Redesigning a minibinder for a putative zinc-finger from Pseudomonas

Our target is a putative zinc-finger from Pseudomonas.

Target sequence: MLSCKELVANSSDYLDNRLSLSRGLEVRLHLTLCVNCRRFIRQMKISQAVYRKMQLEKAEDLDGLAQKLADAQRSSD

Starting minibinder: SKKEKVKEKLKEFKKLKKLIKKNKKKFKKDKKVSRFLDRLEKNTDVNEKVLAKLAKKPGSEKDEEAIFKFFDEKLEIYSEMLKILEDYAQ

Folding the sequences together gives this model.
Amino acid sequence: MLSCKELVANSSDYLDNRLSLSRGLEVRLHLTLCVNCRRFIRQMKISQAVYRKMQLEKAEDLDGLAQKLADAQRSSD
Amino acid sequence: SKKEKVKEKLKEFKKLKKLIKKNKKKFKKDKKVSRFLDRLEKNTDVNEKVLAKLAKKPGSEKDEEAIFKFFDEKLEIYSEMLKILEDYAQ
């Protein structure tokens, strides 16, 4: 069974869909069993979505970033 | 005290960034861990930029509370995952 250490080590590849089918299934199984690892993956997904929006938009649109982060945090509750 | 809260969070993220860099040296030959640490460092750099903007811009108290909760949760989770990772090579 995949450990929390192994999940953390494989987390970037998991998020990029670079894991083998068997390794990806092990990560997904672990996520059904471990609340902290689910919270970790969720936080990385939210951060990635926000960062992509920042990269597509200029620095001046960062004025709306606070609203986007607040909305993302509230929806995760 | 908004400016002071931002200053505290920036300090915490700077400490996290130092810990990330320490682990990048420790795990430089592990490609999977290195990819994770690179992603984490990039996320931390962006958080510093967002916090610096918050210090300068007035906002609603509701939005500020949600934003600080987001950063508090991120700091907690990232720190915990780095501690787990530090034991990985032992």
């Amino acid at each position: 069974m995949l450990s929390c250490k192994e999940l953390v080590a494989n987390s970037s590849d998991y998020l990029d869909n670079r894991l083998s089918l068997s390794r990806g299934l092990e990560v997904r199984l672990h996520l059904t069993l471990c609340v902290n690892c689910r919270r970790f993956i969720r936080q990385m997904k939210i951060s990635q979505a926000v960062y992509r929006k920042m990269q597509l938009e200029k620095a001046e649109d960062l004025d709306g970033l606070a609203q986007k982060l607040a909305d993302a945090q509230r929806s995760s509750d | 005290s908004k400016k002071e809260k931002v200053k505290e969070k920036l300090k915490e993220f700077k400490k996290l960034k130092k810990l990330i860099k320490k682990n990048k040296k420790k795990f430089k030959k592990d490609k999977k861990v290195s990819r994770f640490l690179d992603r984490l460092e990039k996320n931390t750099d962006v958080n510093e930029k967002v916090l610096a903007k918050l210090a300068k811009k007035p906002g609603s108290e509701k939005d500020e509370e949600a934003i600080f909760k987001f950063f508090d949760e991120k700091l907690e989770i990232y720190s915990e995952m780095l501690k787990i990772l530090e034991d990985y090579a032992q």

Every structure here is computed rather than measured, as is every verdict on whether binding rises, falls or holds.

We begin with M81W, and the predicted outcome against the starting design is a loss. Met81, in the binder's third helix, rests against the target's Val8 and Phe40. With tryptophan there, the complex cannot be modelled reliably. Perhaps the rigid double ring is too bulky for a space that suits a flexible methionine.

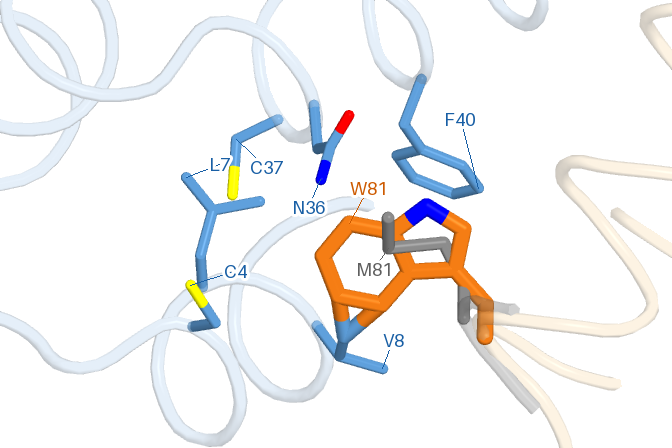
M81W near the target's Val8 and Phe40, with the old side chain gray, the new one orange and target residues blue. Only one of the repeated predictions is pictured each time, with dashes for its possible hydrogen bonds; some don't hold up in repeat predictions, and the text doesn't count them.

Engineered into the starting design, D63T is predicted to tighten binding. In the third helix, the binder's Asp63 lies against the target's Ala70 and forms a salt bridge with its Arg74. Threonine only grazes that area. Elsewhere, binder Lys74 gains contact with target Gln43, while binder Glu73 loses a hydrogen bond. These contacts do not readily explain the gain, but this becomes the best design so far.

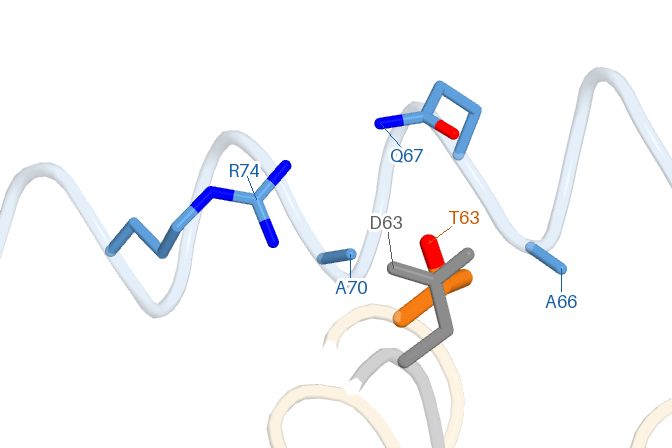
D63T beside the target's Ala66, Gln67, Ala70 and Arg74.

When R39T and F70Y are introduced together, predicted binding is greatly weakened. The binder's Arg39, in the second helix, hydrogen-bonds to the target's Ser12 and Gln48, lies against Leu15 and Met44, and forms a salt bridge with Asp16. Threonine reaches only Ser12 and Met44. In the third helix, Tyr70 keeps most of phenylalanine's packing and hydrogen-bonds to target Ser47. The missing arginine is the likelier culprit, though this design cannot separate the two.

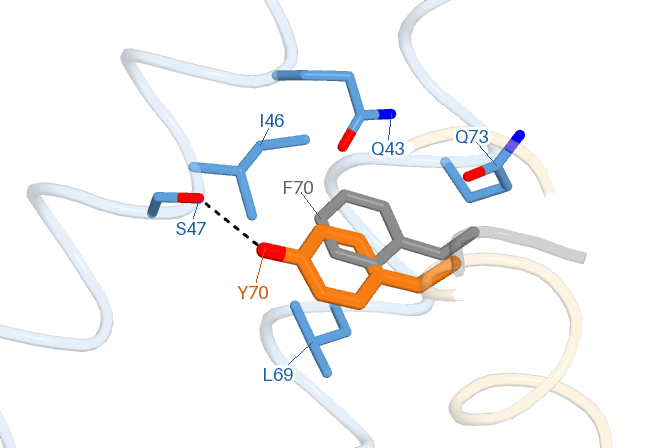
F70Y among the target's Gln43, Ile46, Ser47, Leu69 and Gln73.

In the E73N design, the modelled interaction is weakened. From the third helix, the binder's Glu73 makes a salt bridge with the target's own Arg39 and a hydrogen bond with its Gln43. Asparagine merely brushes them, which suggests it is too short to engage these partners.

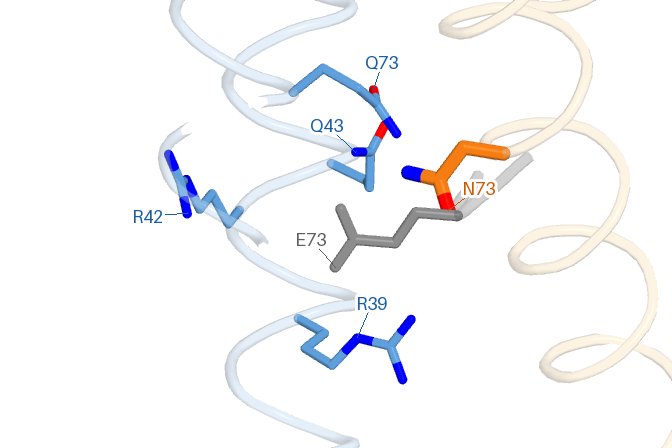
E73N facing the target's Arg39, Arg42, Gln43 and Gln73.

K32E and I77V, placed together in the best design so far, shift predicted binding sharply for the worse. Lys32, in the binder's second helix, hydrogen-bonds to target Asn10, and Ile77, in the third, nestles among the target's Asn36, Arg39, Phe40 and Gln43. No trustworthy complex emerges after the change. The reversed charge, the trimmed hydrophobic side chain or both could be responsible.

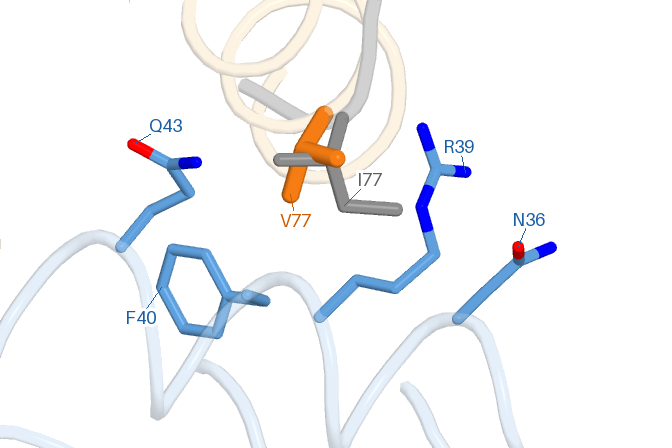
I77V with the target's Asn36, Arg39, Phe40 and Gln43.

The predicted outcome for K74L, compared with the best design so far, is a wash. The binder's third-helix Lys74 leans on target Gln43 and hydrogen-bonds to Ser47, whereas leucine hardly meets either. Binder Asn47 picks up a hydrogen bond to that serine, which may compensate. We keep the lysine.

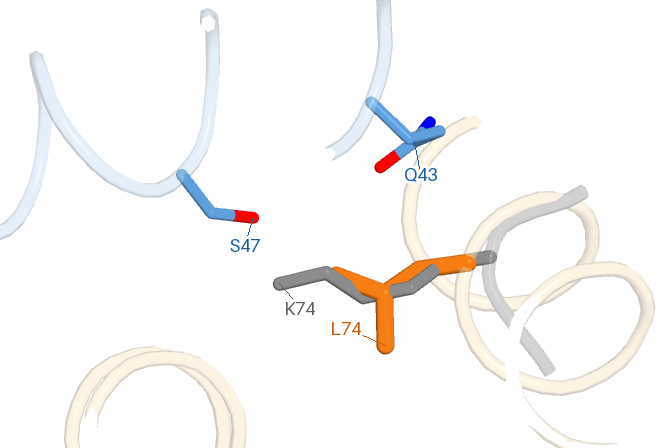
K74L next to the target's Gln43 and Ser47.

Engineered into the best design so far, D87K loosens modelled binding. Asp87, in the binder's terminal loop, just reaches the target's Lys5, and lysine makes no lasting contact at all. Putting one positive charge near another may be the trouble, although some distant contacts also disappear.

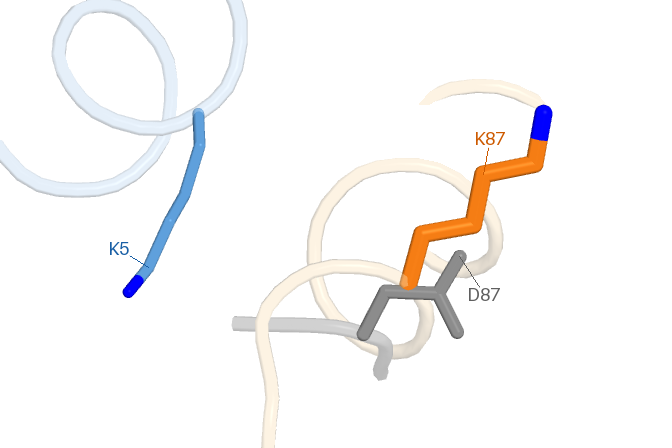
D87K near the target's Lys5.

When E80D is introduced, predicted binding is essentially unchanged. Glu80, in the binder's third helix, only skims the target's Asn36, and the shorter aspartate loses even that. There was apparently little to give up, and the glutamate stays.

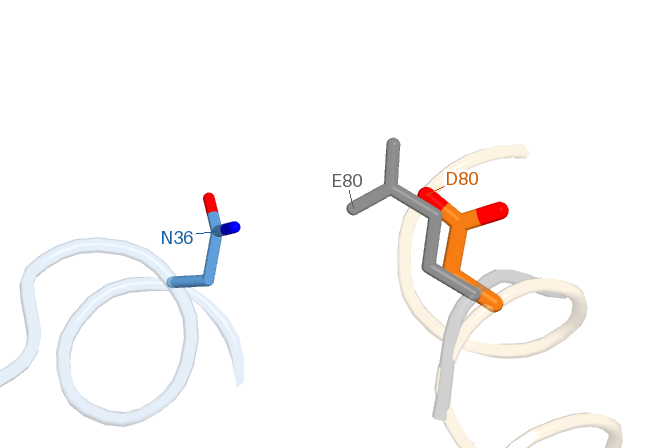
E80D near the target's Asn36.

In the design with K57N and A66K, the computed interaction is weakened. The binder's loop residue Lys57 forms a salt bridge with target Asp63, while asparagine only grazes Leu62. In the third helix, binder Ala66 sits against target Ala70, which the long lysine scarcely contacts. Both positions give something up, so we cannot assign the loss to either.

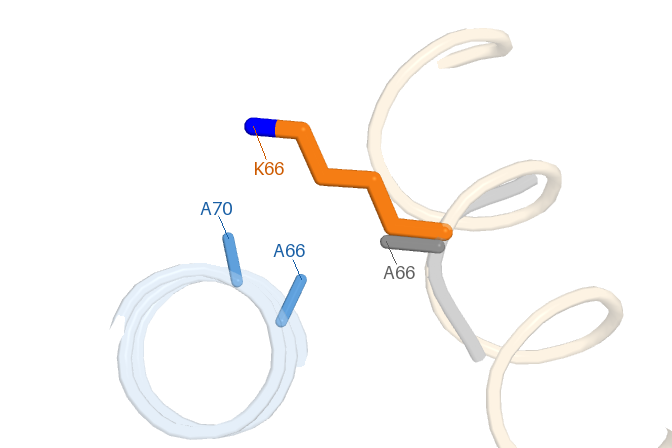
A66K by the target's Ala66 and Ala70, with the old binder laid onto the new pose.

R39Y, placed in the best design so far, shifts predicted binding strongly downward, and the binder's placement becomes uncertain. This time the binder's Arg39 is replaced alone. Tyrosine is large but neutral, and presumably cannot both pair with the target's Asp16 and reproduce the hydrogen bonds to Ser12 and Gln48.

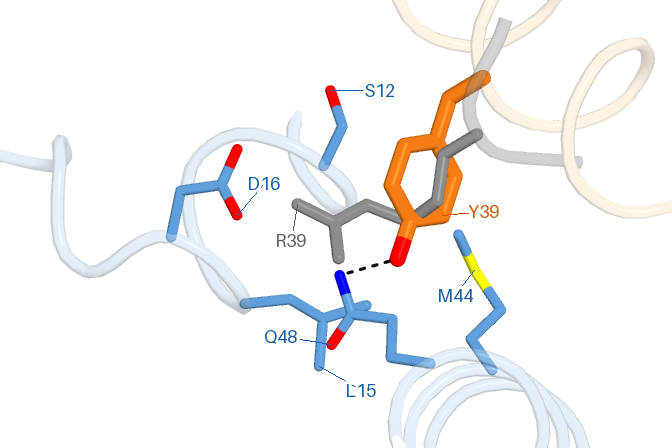
R39Y among the target's Ser12, Leu15, Asp16, Met44 and Gln48.

The predicted outcome for K69R with I84T, both in the binder's third helix, is a draw. Arginine keeps lysine's contact with target Gln73 but lacks its salt bridge to Asp77. Threonine, branched like isoleucine, still lies against the target's Cys4 and Lys5. Similar shapes may explain the tolerance, and neither replacement is carried forward.

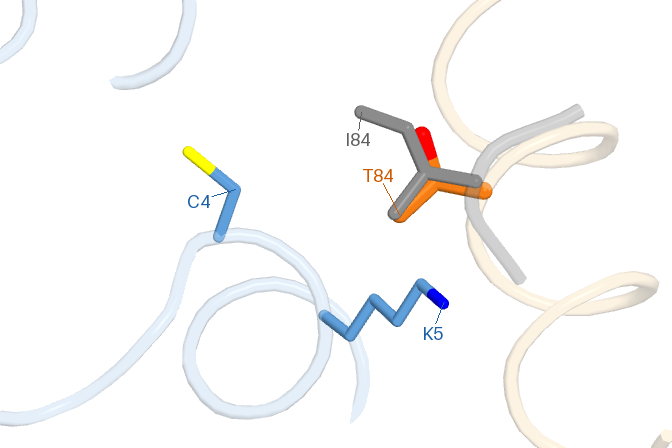
I84T against the target's Cys4 and Lys5.

Engineered into the best design so far, M81E is predicted to loosen binding severely. The binder's Met81 here contacts the target's Val8, Asn36 and Phe40, and with glutamate there is no dependable model of the complex. Burying a charge against a largely hydrophobic patch is probably costly. Taken with the tryptophan, this suggests the site cares about both size and polarity.

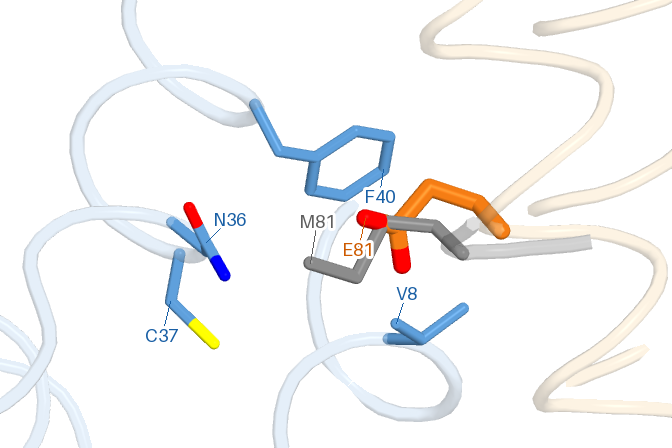
M81E with the target's Val8, Asn36, Cys37 and Phe40.

When F36L is introduced, modelled binding improves. Phe36, in the binder's second helix, contacts the target's Val8, Phe40 and Met44. Leucine keeps them all and adds Ser12. Nearby, binder Leu40 now meets target Phe40, and binder Lys32 settles against Ala9 and Asn10, though some distant contacts are lost. The smaller side chain may let the helix sit closer while staying hydrophobic. This is now the best design so far.

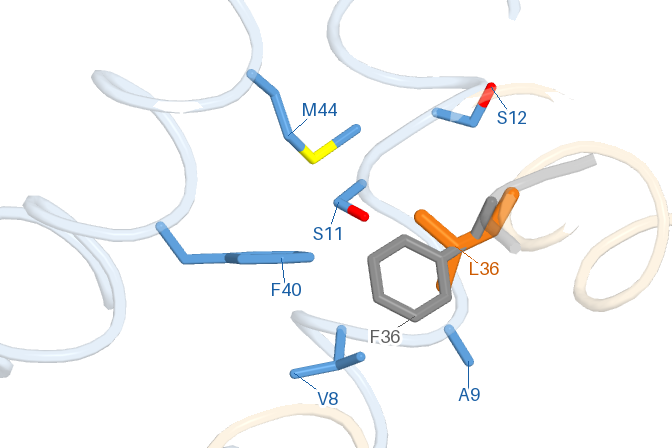
F36L among the target's Val8, Ser12, Phe40 and Met44.

In the design with F70W and E73Y, the predicted interaction is preserved. The binder's Trp70 retains phenylalanine's contacts with the target's Ile46 and Leu69, adds Val50 and hydrogen-bonds to Gln43. Binder Tyr73 trades the salt bridge with target Arg39 for a hydrogen bond and packing. Since tyrosine reaches where asparagine hardly does, length may matter more than charge there, though the tryptophan could be masking a cost. We keep neither.

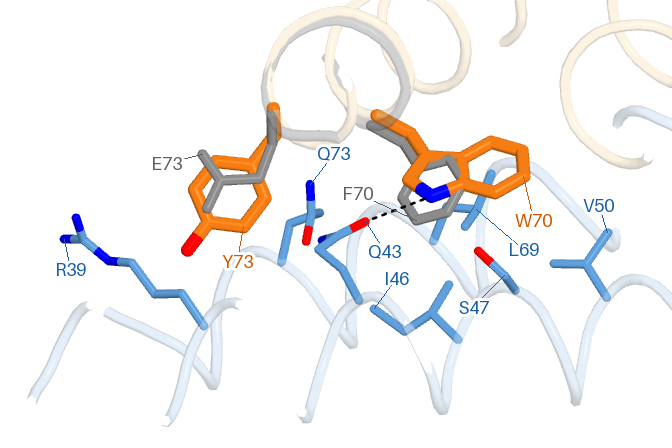
F70W and E73Y with the target's Arg39, Gln43, Ile46, Val50 and Leu69.

R39L, placed in the best design so far, shifts computed binding far downward. Leucine touches the target's Met44 and Gln48 but supplies neither arginine's hydrogen bonds nor its salt bridge with Asp16. The binder's neighboring Leu36 also loses some packing. Threonine, tyrosine and leucine all lack arginine's long, positively charged side chain, which seems to be what this site needs.

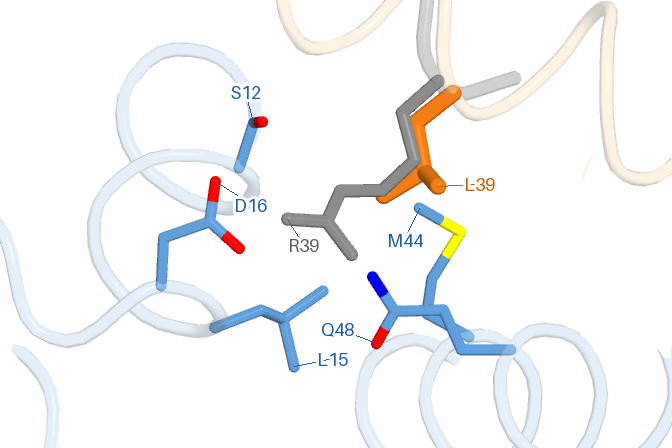
R39L among the target's Ser12, Leu15, Asp16, Met44 and Gln48.

The predicted outcome for N43H with Y88P is a gain. In the binder's second helix, Asn43 contacts only target Ser47, whereas histidine also lies against Met44 and Gln48 and hydrogen-bonds to the latter. In the terminal loop, proline gives up nearly all of Tyr88's contact with the target's Lys5, Glu6 and Ala9, while binder Asp87 gains a backbone hydrogen bond to Lys5. The histidine is a tempting explanation, but neither replacement is tested alone. Both enter the best design so far.

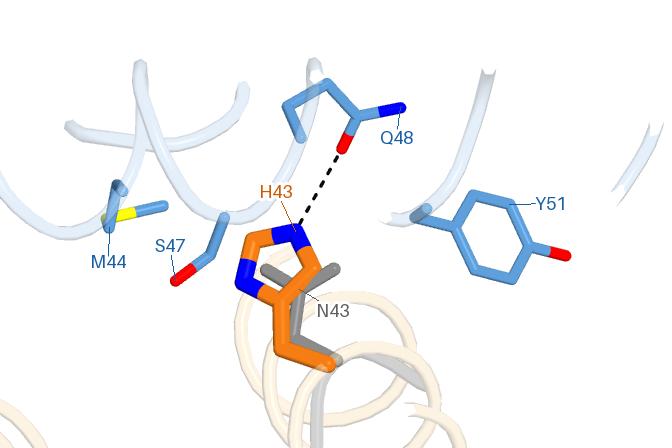
N43H beside the target's Met44, Ser47, Gln48 and Tyr51.

Engineered into that design, V50I is expected to preserve binding. The binder's second-helix Val50 touches target Leu65, and isoleucine touches Met54 instead. One hydrophobic contact seems simply to stand in for another, so valine remains.

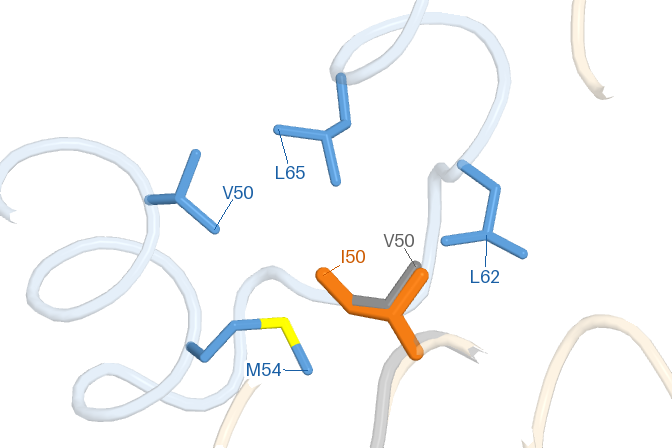
V50I near the target's Val50, Met54, Leu62 and Leu65.

When K57Q is introduced, predicted binding stays about where it was. By now the binder's loop residue Lys57 shows no salt bridge and only brushes target Leu62. Glutamine rests more firmly against that leucine, to no clear benefit, and we keep the lysine.

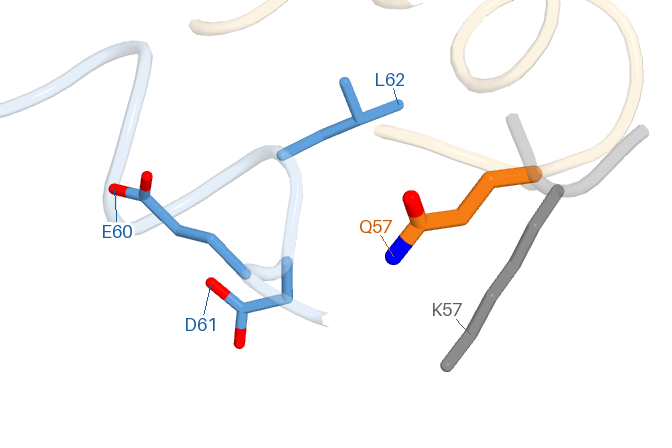
K57Q near the target's Glu60, Asp61 and Leu62.

The best design overall carries F36L, N43H, D63T and Y88P. It is predicted to bind far better than the starting design, and its interface is modelled with confidence.

Final sequence: SKKEKVKEKLKEFKKLKKLIKKNKKKFKKDKKVSRLLDRLEKHTDVNEKVLAKLAKKPGSEKTEEAIFKFFDEKLEIYSEMLKILEDPAQ

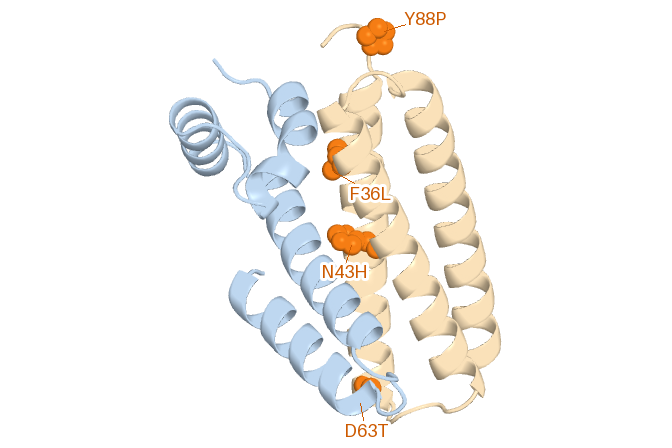
The final complex, with the target pale blue, the binder pale orange and side chains that differ from the start as orange spheres.

So what does this target want? The predictions favor, most clearly, arginine at binder position 39, reaching the target's Ser12, Asp16 and Gln48. They also favor moderately sized hydrophobic side chains over the target's Val8, Phe40 and Met44: leucine at binder position 36 and methionine at 81, with Ile77 and Tyr78 alongside.

Around that core, the favored binder has an aromatic ring at 70 against the target's Ile46 and Leu69, a side chain at 73 long enough to reach the target's Arg39, and threonine rather than aspartate at 63. Histidine at 43 and proline at 88 are supported as a pair. Binder positions 50, 74 and 80 look more forgiving.

The predictions argue against replacing the binder's Arg39, putting bulk or negative charge at 81, using asparagine at 73, or placing lysine at 87 near the target's Lys5. They also disfavor K32E with I77V and K57N with A66K, without telling us which member of each pair does the harm.